# Shaping an antibody Fv against a RING-type zinc finger

The target is a RING-type zinc finger from Corchorus olitorius.

Target sequence: MSDQQENNNNNEAEEFDMADALVMPAPDAKAEADRIRTMVSELPTAPSDDICSICHDDIEQGKQLSCNHVFHQNCIANALIQSGRECPLSRASV

Starting Fv, with VH and VL each numbered sequentially: VH: QVQLQQSGPELVRPGASVKISCKASGYTKKSLLLNWVKQRPGQGLEWIGWIITNSDITKYNEKFKGKATLTVDKSSSTAFMQLSSLTSEDSAVYFCATKVSSSKEYWGQGTTVTVSS VL: DIVMTQAAFSNPVTLGTSASISCRSSKSLLLYDGSAFFYWYLQRPGQSPQLLIYRVSNRGSGVPDRFSGSGSGTDFALRISRVEAEDVGVYYCGQITFLPITFGTGTKLELK

Structure prediction before any mutation:
Amino acid sequence: MSDQQENNNNNEAEEFDMADALVMPAPDAKAEADRIRTMVSELPTAPSDDICSICHDDIEQGKQLSCNHVFHQNCIANALIQSGRECPLSRASV
Amino acid sequence: QVQLQQSGPELVRPGASVKISCKASGYTKKSLLLNWVKQRPGQGLEWIGWIITNSDITKYNEKFKGKATLTVDKSSSTAFMQLSSLTSEDSAVYFCATKVSSSKEYWGQGTTVTVSS
Amino acid sequence: DIVMTQAAFSNPVTLGTSASISCRSSKSLLLYDGSAFFYWYLQRPGQSPQLLIYRVSNRGSGVPDRFSGSGSGTDFALRISRVEAEDVGVYYCGQITFLPITFGTGTKLELK
């Protein structure tokens, strides 16, 4: 967690397990993941000579976020699903 | 073949700074993502941060913010790491490393920094 | 930070037999698509680390087929069949799924 920490929305002082707060029911988690994958698939495709900072491999064709950073489609989809809807480099909302 | 050649060993006094280099050669890509890794004697590997050479974008391990500064000279394809305010805990071997594909990763030979009073 | 835990030593092995080295992460490294950015490295005495296994189970370029990786979630293993003298060294696991990048503490493989 590059600490998209979480949370204005909570603190552990309230005796709840953060793992429980992060676990979504399977139908809701799948639906959210599907929405994110669809959103990513609709992002502009851009050529890039740069490196995907998520997997550290080069990019030939990638997906460009509104902040202009480019990532492999699967890499950015997984990052948004796993860590929240922010660019891994700029932290801008996706 | 990609090669990462690091600068030679450094013997420095506490409180000083040191700048070590990592020169990349043998690649055809516009950019590399170079990781820097610390290894103290008898201890494991500790990630310091990375720099993307084309864009100068960096990420740091929070533990090394204020200690390490990563830069690159694009004209010589050389990355640098400066370590400041040296203490005995900074005595270590430092590596640079980069991936060129999922299955191929290259590491420099390491630079030994010894902080001695 | 994701803590990667390894035993400091493997049981000593006889040349030509198999060895297994374990790594446990403090948080699941499994991404929603079933992948994980989990890696094994070997550092031979006096040398830099060398990539052995990328993304859990794939051998790096030039790595002999006697090395294999497995695992999921939080529990990962490296198996070395037919151990050779050149396999002596320290084995590190590492992950780049979450920043900061973290490595295990290393497991030293020793021969009997």

All structures and binding outcomes here are computational predictions, and none has been measured.

## VH position 33 and the CDR3 loops

In round 1, mutating VH Leu33 to Arg is predicted to make the binder far inferior to the running best, which for now is the starting design. Leu33, in CDR-H1, rests against target Ile51, Ser53 and His56. With Arg there, the Fv cannot be placed reliably on the target, suggesting that a long, charged side chain does not suit this partly hydrophobic patch.

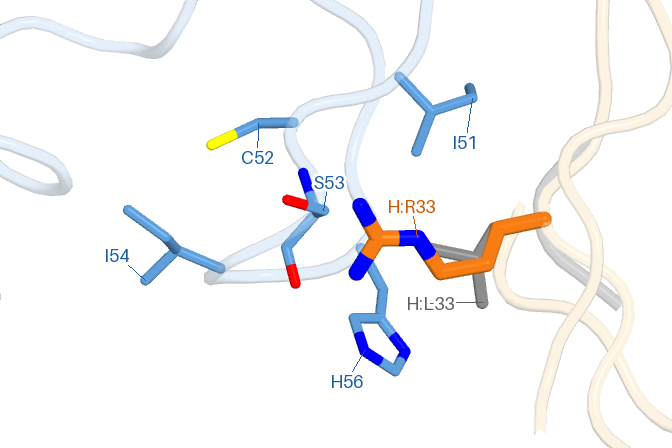
VH Leu33 to Arg, overlaid on the earlier pose, with the old side chain gray, the new one orange, and target residues including Ile51, Ser53 and His56 blue. Here and below, any dashes link polar atoms that lie close in one sampled model; the text counts only contacts that most of the models share.

Round 2 evaluates VH Leu33 to Tyr, VH Ser55 to Gln and VL Leu31 to Ile, which together hurt predicted binding badly. Beforehand, VL Leu31 lies against target Asn78 and Gln82, while VH Ser55 has no lasting contact. The variant has no dependable pose. Tyrosine may be too bulky for the space beside target Ile51, though the other mutations could contribute.

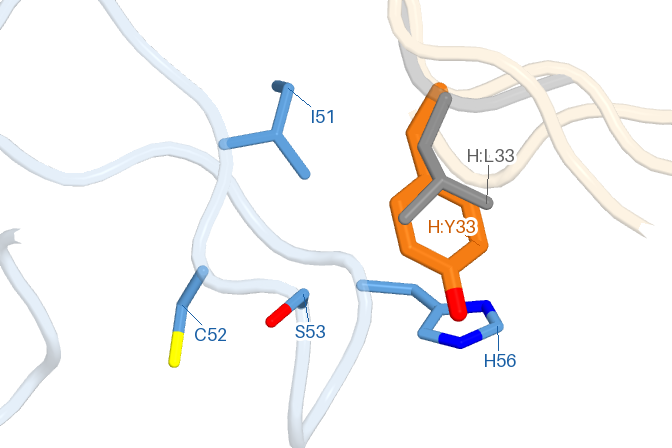
VH Leu33 to Tyr, overlaid on the earlier pose beside target Ile51, Ser53 and His56.

Next to the running best, the round 3 variant with VH Ser102 to Arg, VL Asp33 to Ser and VL Phe98 to Trp is expected to bind worse. VH Ser102 hydrogen-bonds to target Asp57, VL Asp33 does the same with target Asn78, and VL Phe98 leans on target Gln82. Arginine near an aspartate sounds attractive, but the new complex is too uncertain to show any pairing.

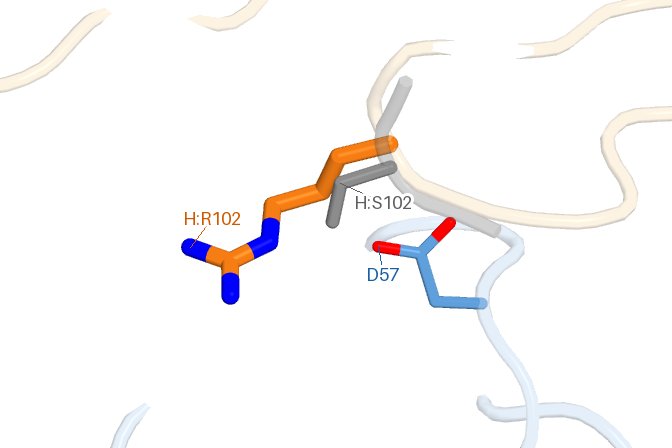
VH Ser102 to Arg beside target Asp57.

In round 4, VH Asn35 to Thr, VH Ser102 to Asn and VL Leu99 to Met leave predicted binding on par with the running best. VH Asn102 only grazes target Asp57, and contacts from VH Lys29 to target Asp58 and VH Leu33 to target Ser53 disappear. Meanwhile, VH Lys30 gains a salt bridge to target Asp49, and VH Lys99 a hydrogen bond to the target Cys55 backbone. Gains and losses may cancel, and the starting design stays.

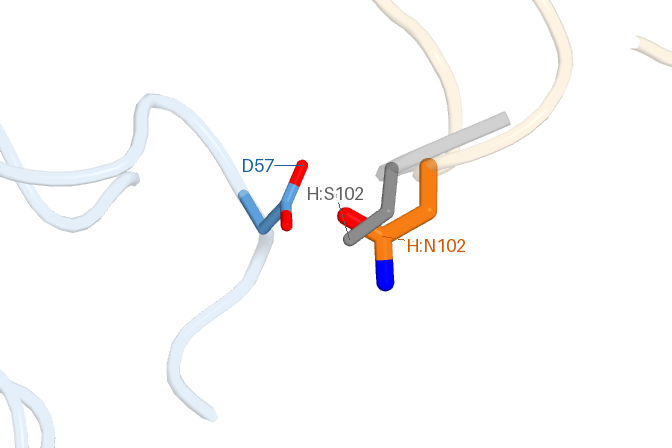
VH Ser102 to Asn beside target Asp57.

## CDR-L1, CDR-H2 and nearby positions

Round 5 tests VL Leu31 to Ala alone, which helps predicted binding. The leucine in CDR-L1 touches Asn78 and Gln82 on a target helix. Alanine keeps only the Asn78 contact, while VL Phe37 gains one with target Ile54. Trimming a greasy side chain that faces polar amides may let the loop settle more comfortably. VL Ala31 is carried forward.

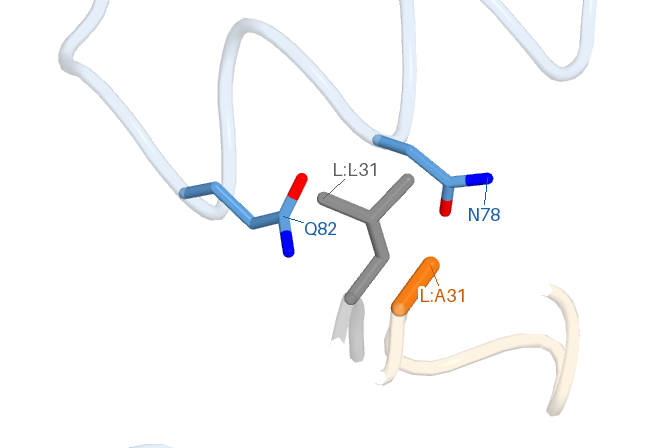
VL Leu31 to Ala beside target Asn78 and Gln82.

Against this new running best, the round 6 variant with VH Leu34 to Phe, VH Asn54 to Arg and VL Tyr32 to Gln is predicted to bind far better. In CDR-H2, Asn54 only brushes target Asp50, whereas Arg54 lies along Asp49 and Asp50 and forms a salt bridge with Asp49, a natural match for an acidic loop. VL Gln32 gives up the tyrosine's contact with target Pro25, keeps Ala33 and Ile81, and hydrogen-bonds to Arg37.

Elsewhere, VH Ser31 meets target Ile51, and VH Lys99 bonds to target Asp57 and the Cys55 backbone. VH Phe34, like the leucine before it, makes no consistent contact. No single mutation can take the credit, and all three are kept.

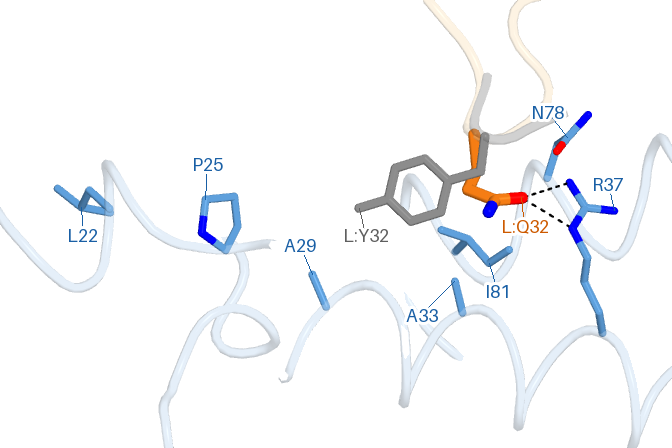
VL Tyr32 to Gln among target residues including Pro25, Ala33, Arg37 and Ile81.

In round 7, VL Ser35 to Thr and VL Leu99 to Asp are expected to make the binder superior to the running best. VL position 35 skims target Asn78 either way, and VL position 99 has no stable partner before or after. VH Lys59 loses its packing against target Leu89, and VL Asp33 its hydrogen bond to target Asn74. The contacts do not explain the gain, but both mutations join the running best.

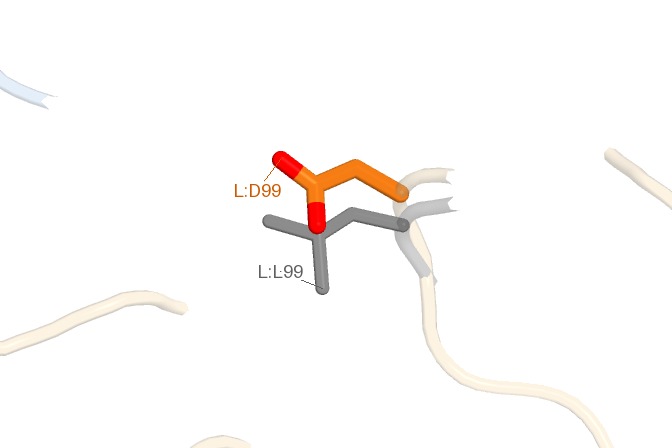
VL Leu99 to Asp, with no target residue near enough to draw.

## CDR-H1 and CDR-L3 along the target's Asp49 to His56 loop

Round 8 evaluates VH Lys30 to Gly, VL Ile96 to Val and VL Ile101 to Leu, which sharply reduce predicted binding. Glycine cannot keep the lysine's salt bridge to target Asp49, and valine shortens a side chain that sits against target Cys55 and His56. VL Ile101 has only a glancing contact with that histidine. No trustworthy pose emerges, so lost charge and looser packing remain plausible guesses.

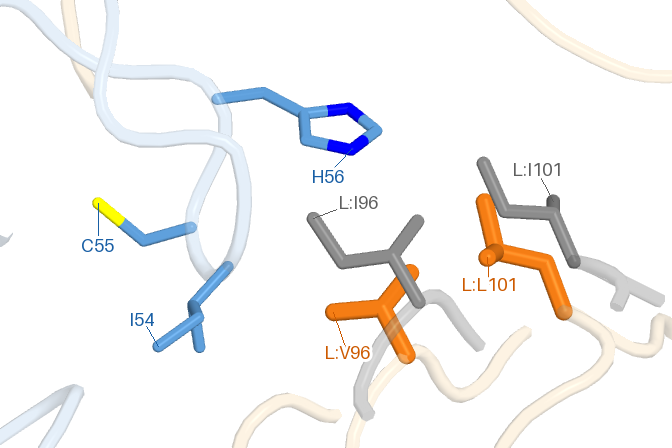
VL Ile96 to Val and VL Ile101 to Leu beside target Ile54, Cys55 and His56.

Compared with the running best, the round 9 variant with VH Ser31 to Phe, VL Leu30 to Asn and VL Arg55 to Asn is modelled to bind worse. VH Ser31 hydrogen-bonds to target Asp50 and nestles against Ile51, whereas phenylalanine contacts Asp49 instead. VH Ser55 also loses its hydrogen bond to target Asp50, although VH Arg54 gains a salt bridge there. Both VL positions are peripheral, so disrupted hydrogen bonding may be the cost.

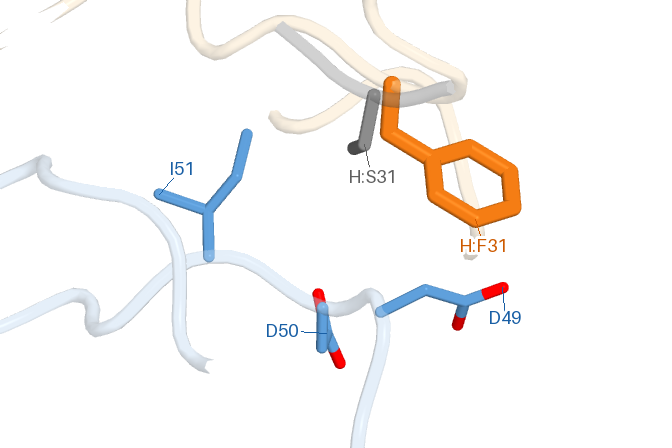
VH Ser31 to Phe beside target Asp49, Asp50 and Ile51.

In round 10, VL Leu30 to Val and VL Ile96 to Thr are predicted to give a binder inferior to the running best. VL position 30 stays at the fringe of target Gln82, but VL Thr96 lets go of target Cys55 and His56. The pose shifts, and VL Asp33 picks up a hydrogen bond to target Asn74. Threonine is branched like isoleucine, yet may be too small and polar to replace it.

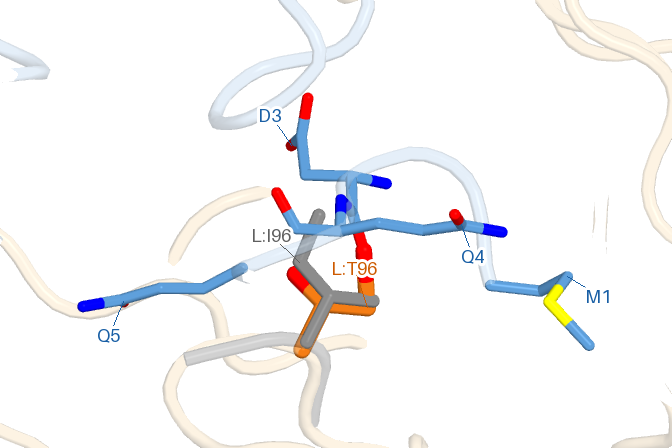
VL Ile96 to Thr, with the old binder overlaid on the new pose, near target Met1, Asp3, Gln4 and Gln5.

Round 11 tests VH Leu33 to Tyr, VL Ile96 to Val and VL Phe98 to Tyr, which hurt computed binding severely. The original VH Leu33 and VL Ile96 both touch target His56, and VL Phe98 meets target Gln82. The variant's placement is unresolved, but changing both aliphatic side chains plausibly spoils the fit around the histidine.

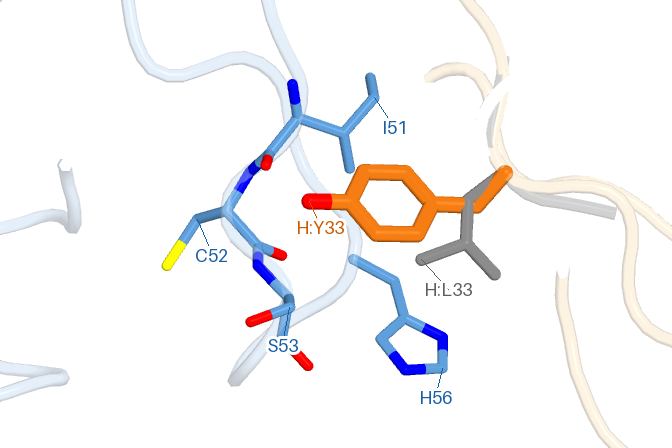
VH Leu33 to Tyr, superimposed on the earlier pose near target Ile51, Cys52, Ser53 and His56.

## CDR-H2 and its neighbours

Next to the running best, the round 12 variant with VH Trp50 to Gln, VH Ile57 to Asn and VL Leu30 to Gly is expected to bind far worse. VH Trp50 covers target Ser53 and Leu89, and VH Ile57 also presses on that leucine. No convincing complex is found. Polar amides are probably poor substitutes for this hydrophobic cover, and glycine may also loosen CDR-L1.

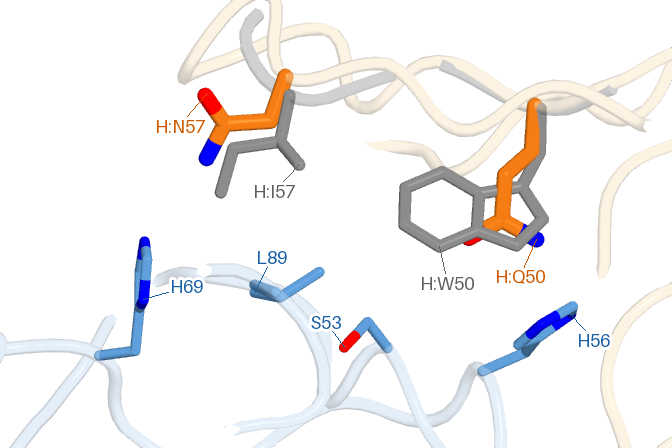
VH Trp50 to Gln and VH Ile57 to Asn, overlaid on the earlier pose with target Ser53, His56, His69 and Leu89.

In round 13, VH Asn35 to Lys, VH Arg54 to Leu and VH Ile57 to Leu leave modelled binding about level with the running best. VH Lys35 loses the asparagine's hydrogen bond to target His56, and VH Leu57 contacts target His69 in place of Leu89. VH Leu54 cannot form a salt bridge but still lies against target Asp49 and Asp50, hinting that packing here may matter as much as charge. These mutations are not kept.

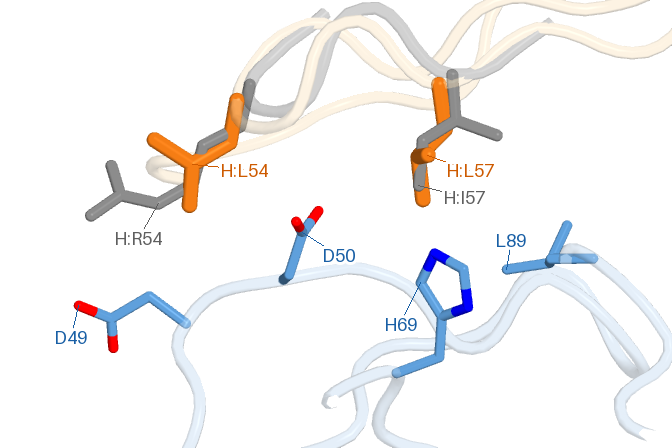
VH Arg54 to Leu and VH Ile57 to Leu with target Asp49, Asp50, His69 and Leu89.

Round 14 evaluates VH Leu33 to Gln and VL Thr97 to Tyr, which greatly weaken predicted binding. Glutamine brings a polar group to the site facing target Ile51 and His56, while tyrosine adds bulk where threonine scarcely reaches target Gln82. The pose is uncertain and either could be responsible, though the result fits a preference for leucine at VH position 33.

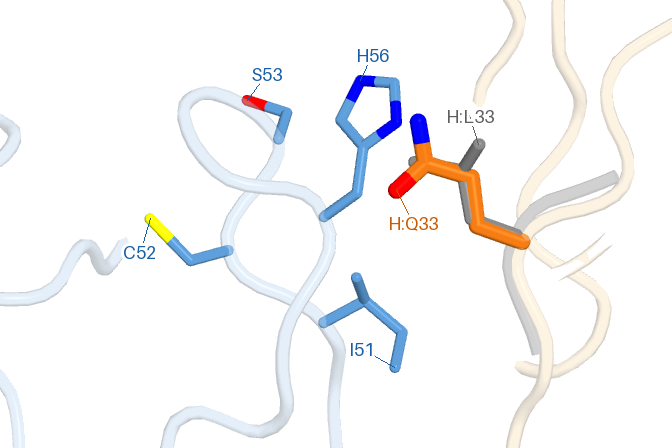
VH Leu33 to Gln, overlaid on the earlier pose beside target Ile51, Ser53 and His56.

Against the running best, the round 15 variant with VH Leu32 to Met, VH Arg54 to Asn and VL Phe37 to Asp is predicted to bind far worse. VH position 32 remains marginal to target Ile51. VH Asn54 loses both the salt bridge and the packing that leucine preserves, and VL Asp37 loses the phenyl ring's contact with target Cys55. Either loss, or both, could account for the drop.

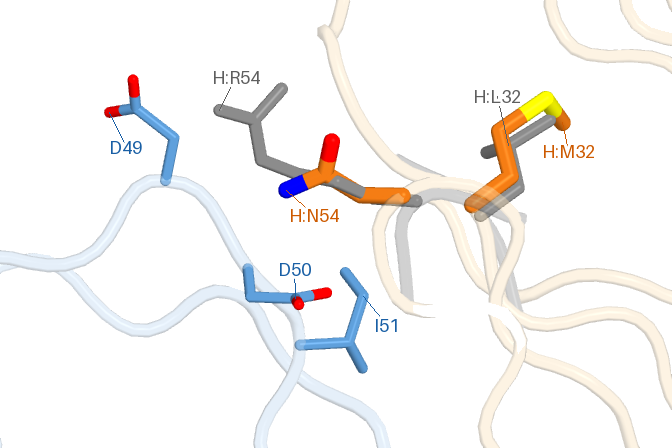
VH Arg54 to Asn and VH Leu32 to Met beside target Asp49, Asp50 and Ile51.

## Around CDR-H3, CDR-L1 and CDR-L2

In round 16, VH Ile52 to Tyr, VH Ser101 to Asn and VL Gln32 to Arg are expected to make the binder far inferior to the running best. VH Ile52 sits against target Ile51, VH Ser101 grazes target Asp57, and VL Gln32 meets target Ala33 and Ile81. Every replacement is larger, and the arginine could be repelled by target Arg37, but without a reliable pose both crowding and repulsion are conjecture.

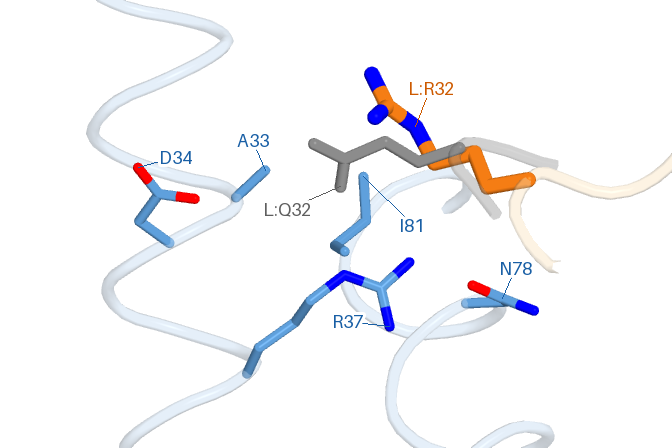
VL Gln32 to Arg among target residues including Ala33, Arg37 and Ile81.

Round 17 tests VL Gly60 to Ala, which neither helps nor hurts predicted binding appreciably. This CDR-L2 position has no persistent target contact with either residue, which may explain the tolerance, although VH Ser102 loses its hydrogen bond to target Asp57. The running best is unchanged.

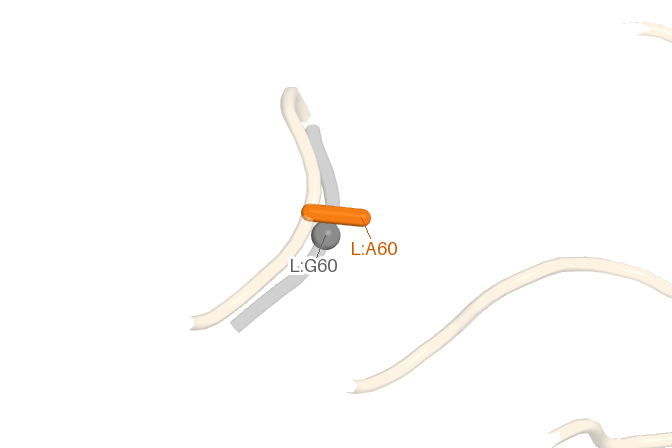
VL Gly60 to Ala, with no target residue near enough to draw.

## The whole interface

The overall best is the round 7 design, predicted to bind far better than the start, with moderate confidence in its modelled interface. It carries Leu34 to Phe and Asn54 to Arg in VH, and Leu31 to Ala, Tyr32 to Gln, Ser35 to Thr and Leu99 to Asp in VL.

Final sequence: VH: QVQLQQSGPELVRPGASVKISCKASGYTKKSLLFNWVKQRPGQGLEWIGWIITRSDITKYNEKFKGKATLTVDKSSSTAFMQLSSLTSEDSAVYFCATKVSSSKEYWGQGTTVTVSS VL: DIVMTQAAFSNPVTLGTSASISCRSSKSLLAQDGTAFFYWYLQRPGQSPQLLIYRVSNRGSGVPDRFSGSGSGTDFALRISRVEAEDVGVYYCGQITFDPITFGTGTKLELK

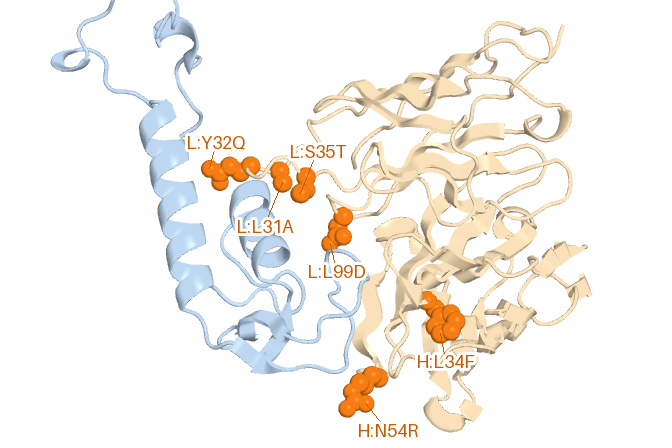
The final complex, with the target pale blue, the binder pale orange and the side chains that differ from the start as orange spheres.

The predictions favor a hydrophobic centre: VH Leu33 and Ile52 against target Ile51, VL Phe37 and Ile96 around target Cys55 and His56, and VH Trp50 and Ile57 over target Leu89. Around it, they favor positive charges and small hydrogen-bonding groups facing the target's aspartates. VH Lys30 and Arg54 pair with target Asp49, VH Ser31 and Ser55 with target Asp50, and VH Lys99 with target Asp57. Leucine also appears tolerable at VH positions 54 and 57. Against the target's helices, the preferred design has a small alanine at VL position 31 and a neutral glutamine at VL position 32.

The changes to avoid, by these predictions, are charged, polar or aromatic replacements for VH Leu33, shorter side chains at VL Ile96, and polar substitutes for VH Trp50 or VL Phe37. Most of these lessons come from grouped mutations, so the firmest are those tested alone: leucine over arginine at VH position 33, and alanine over leucine at VL position 31.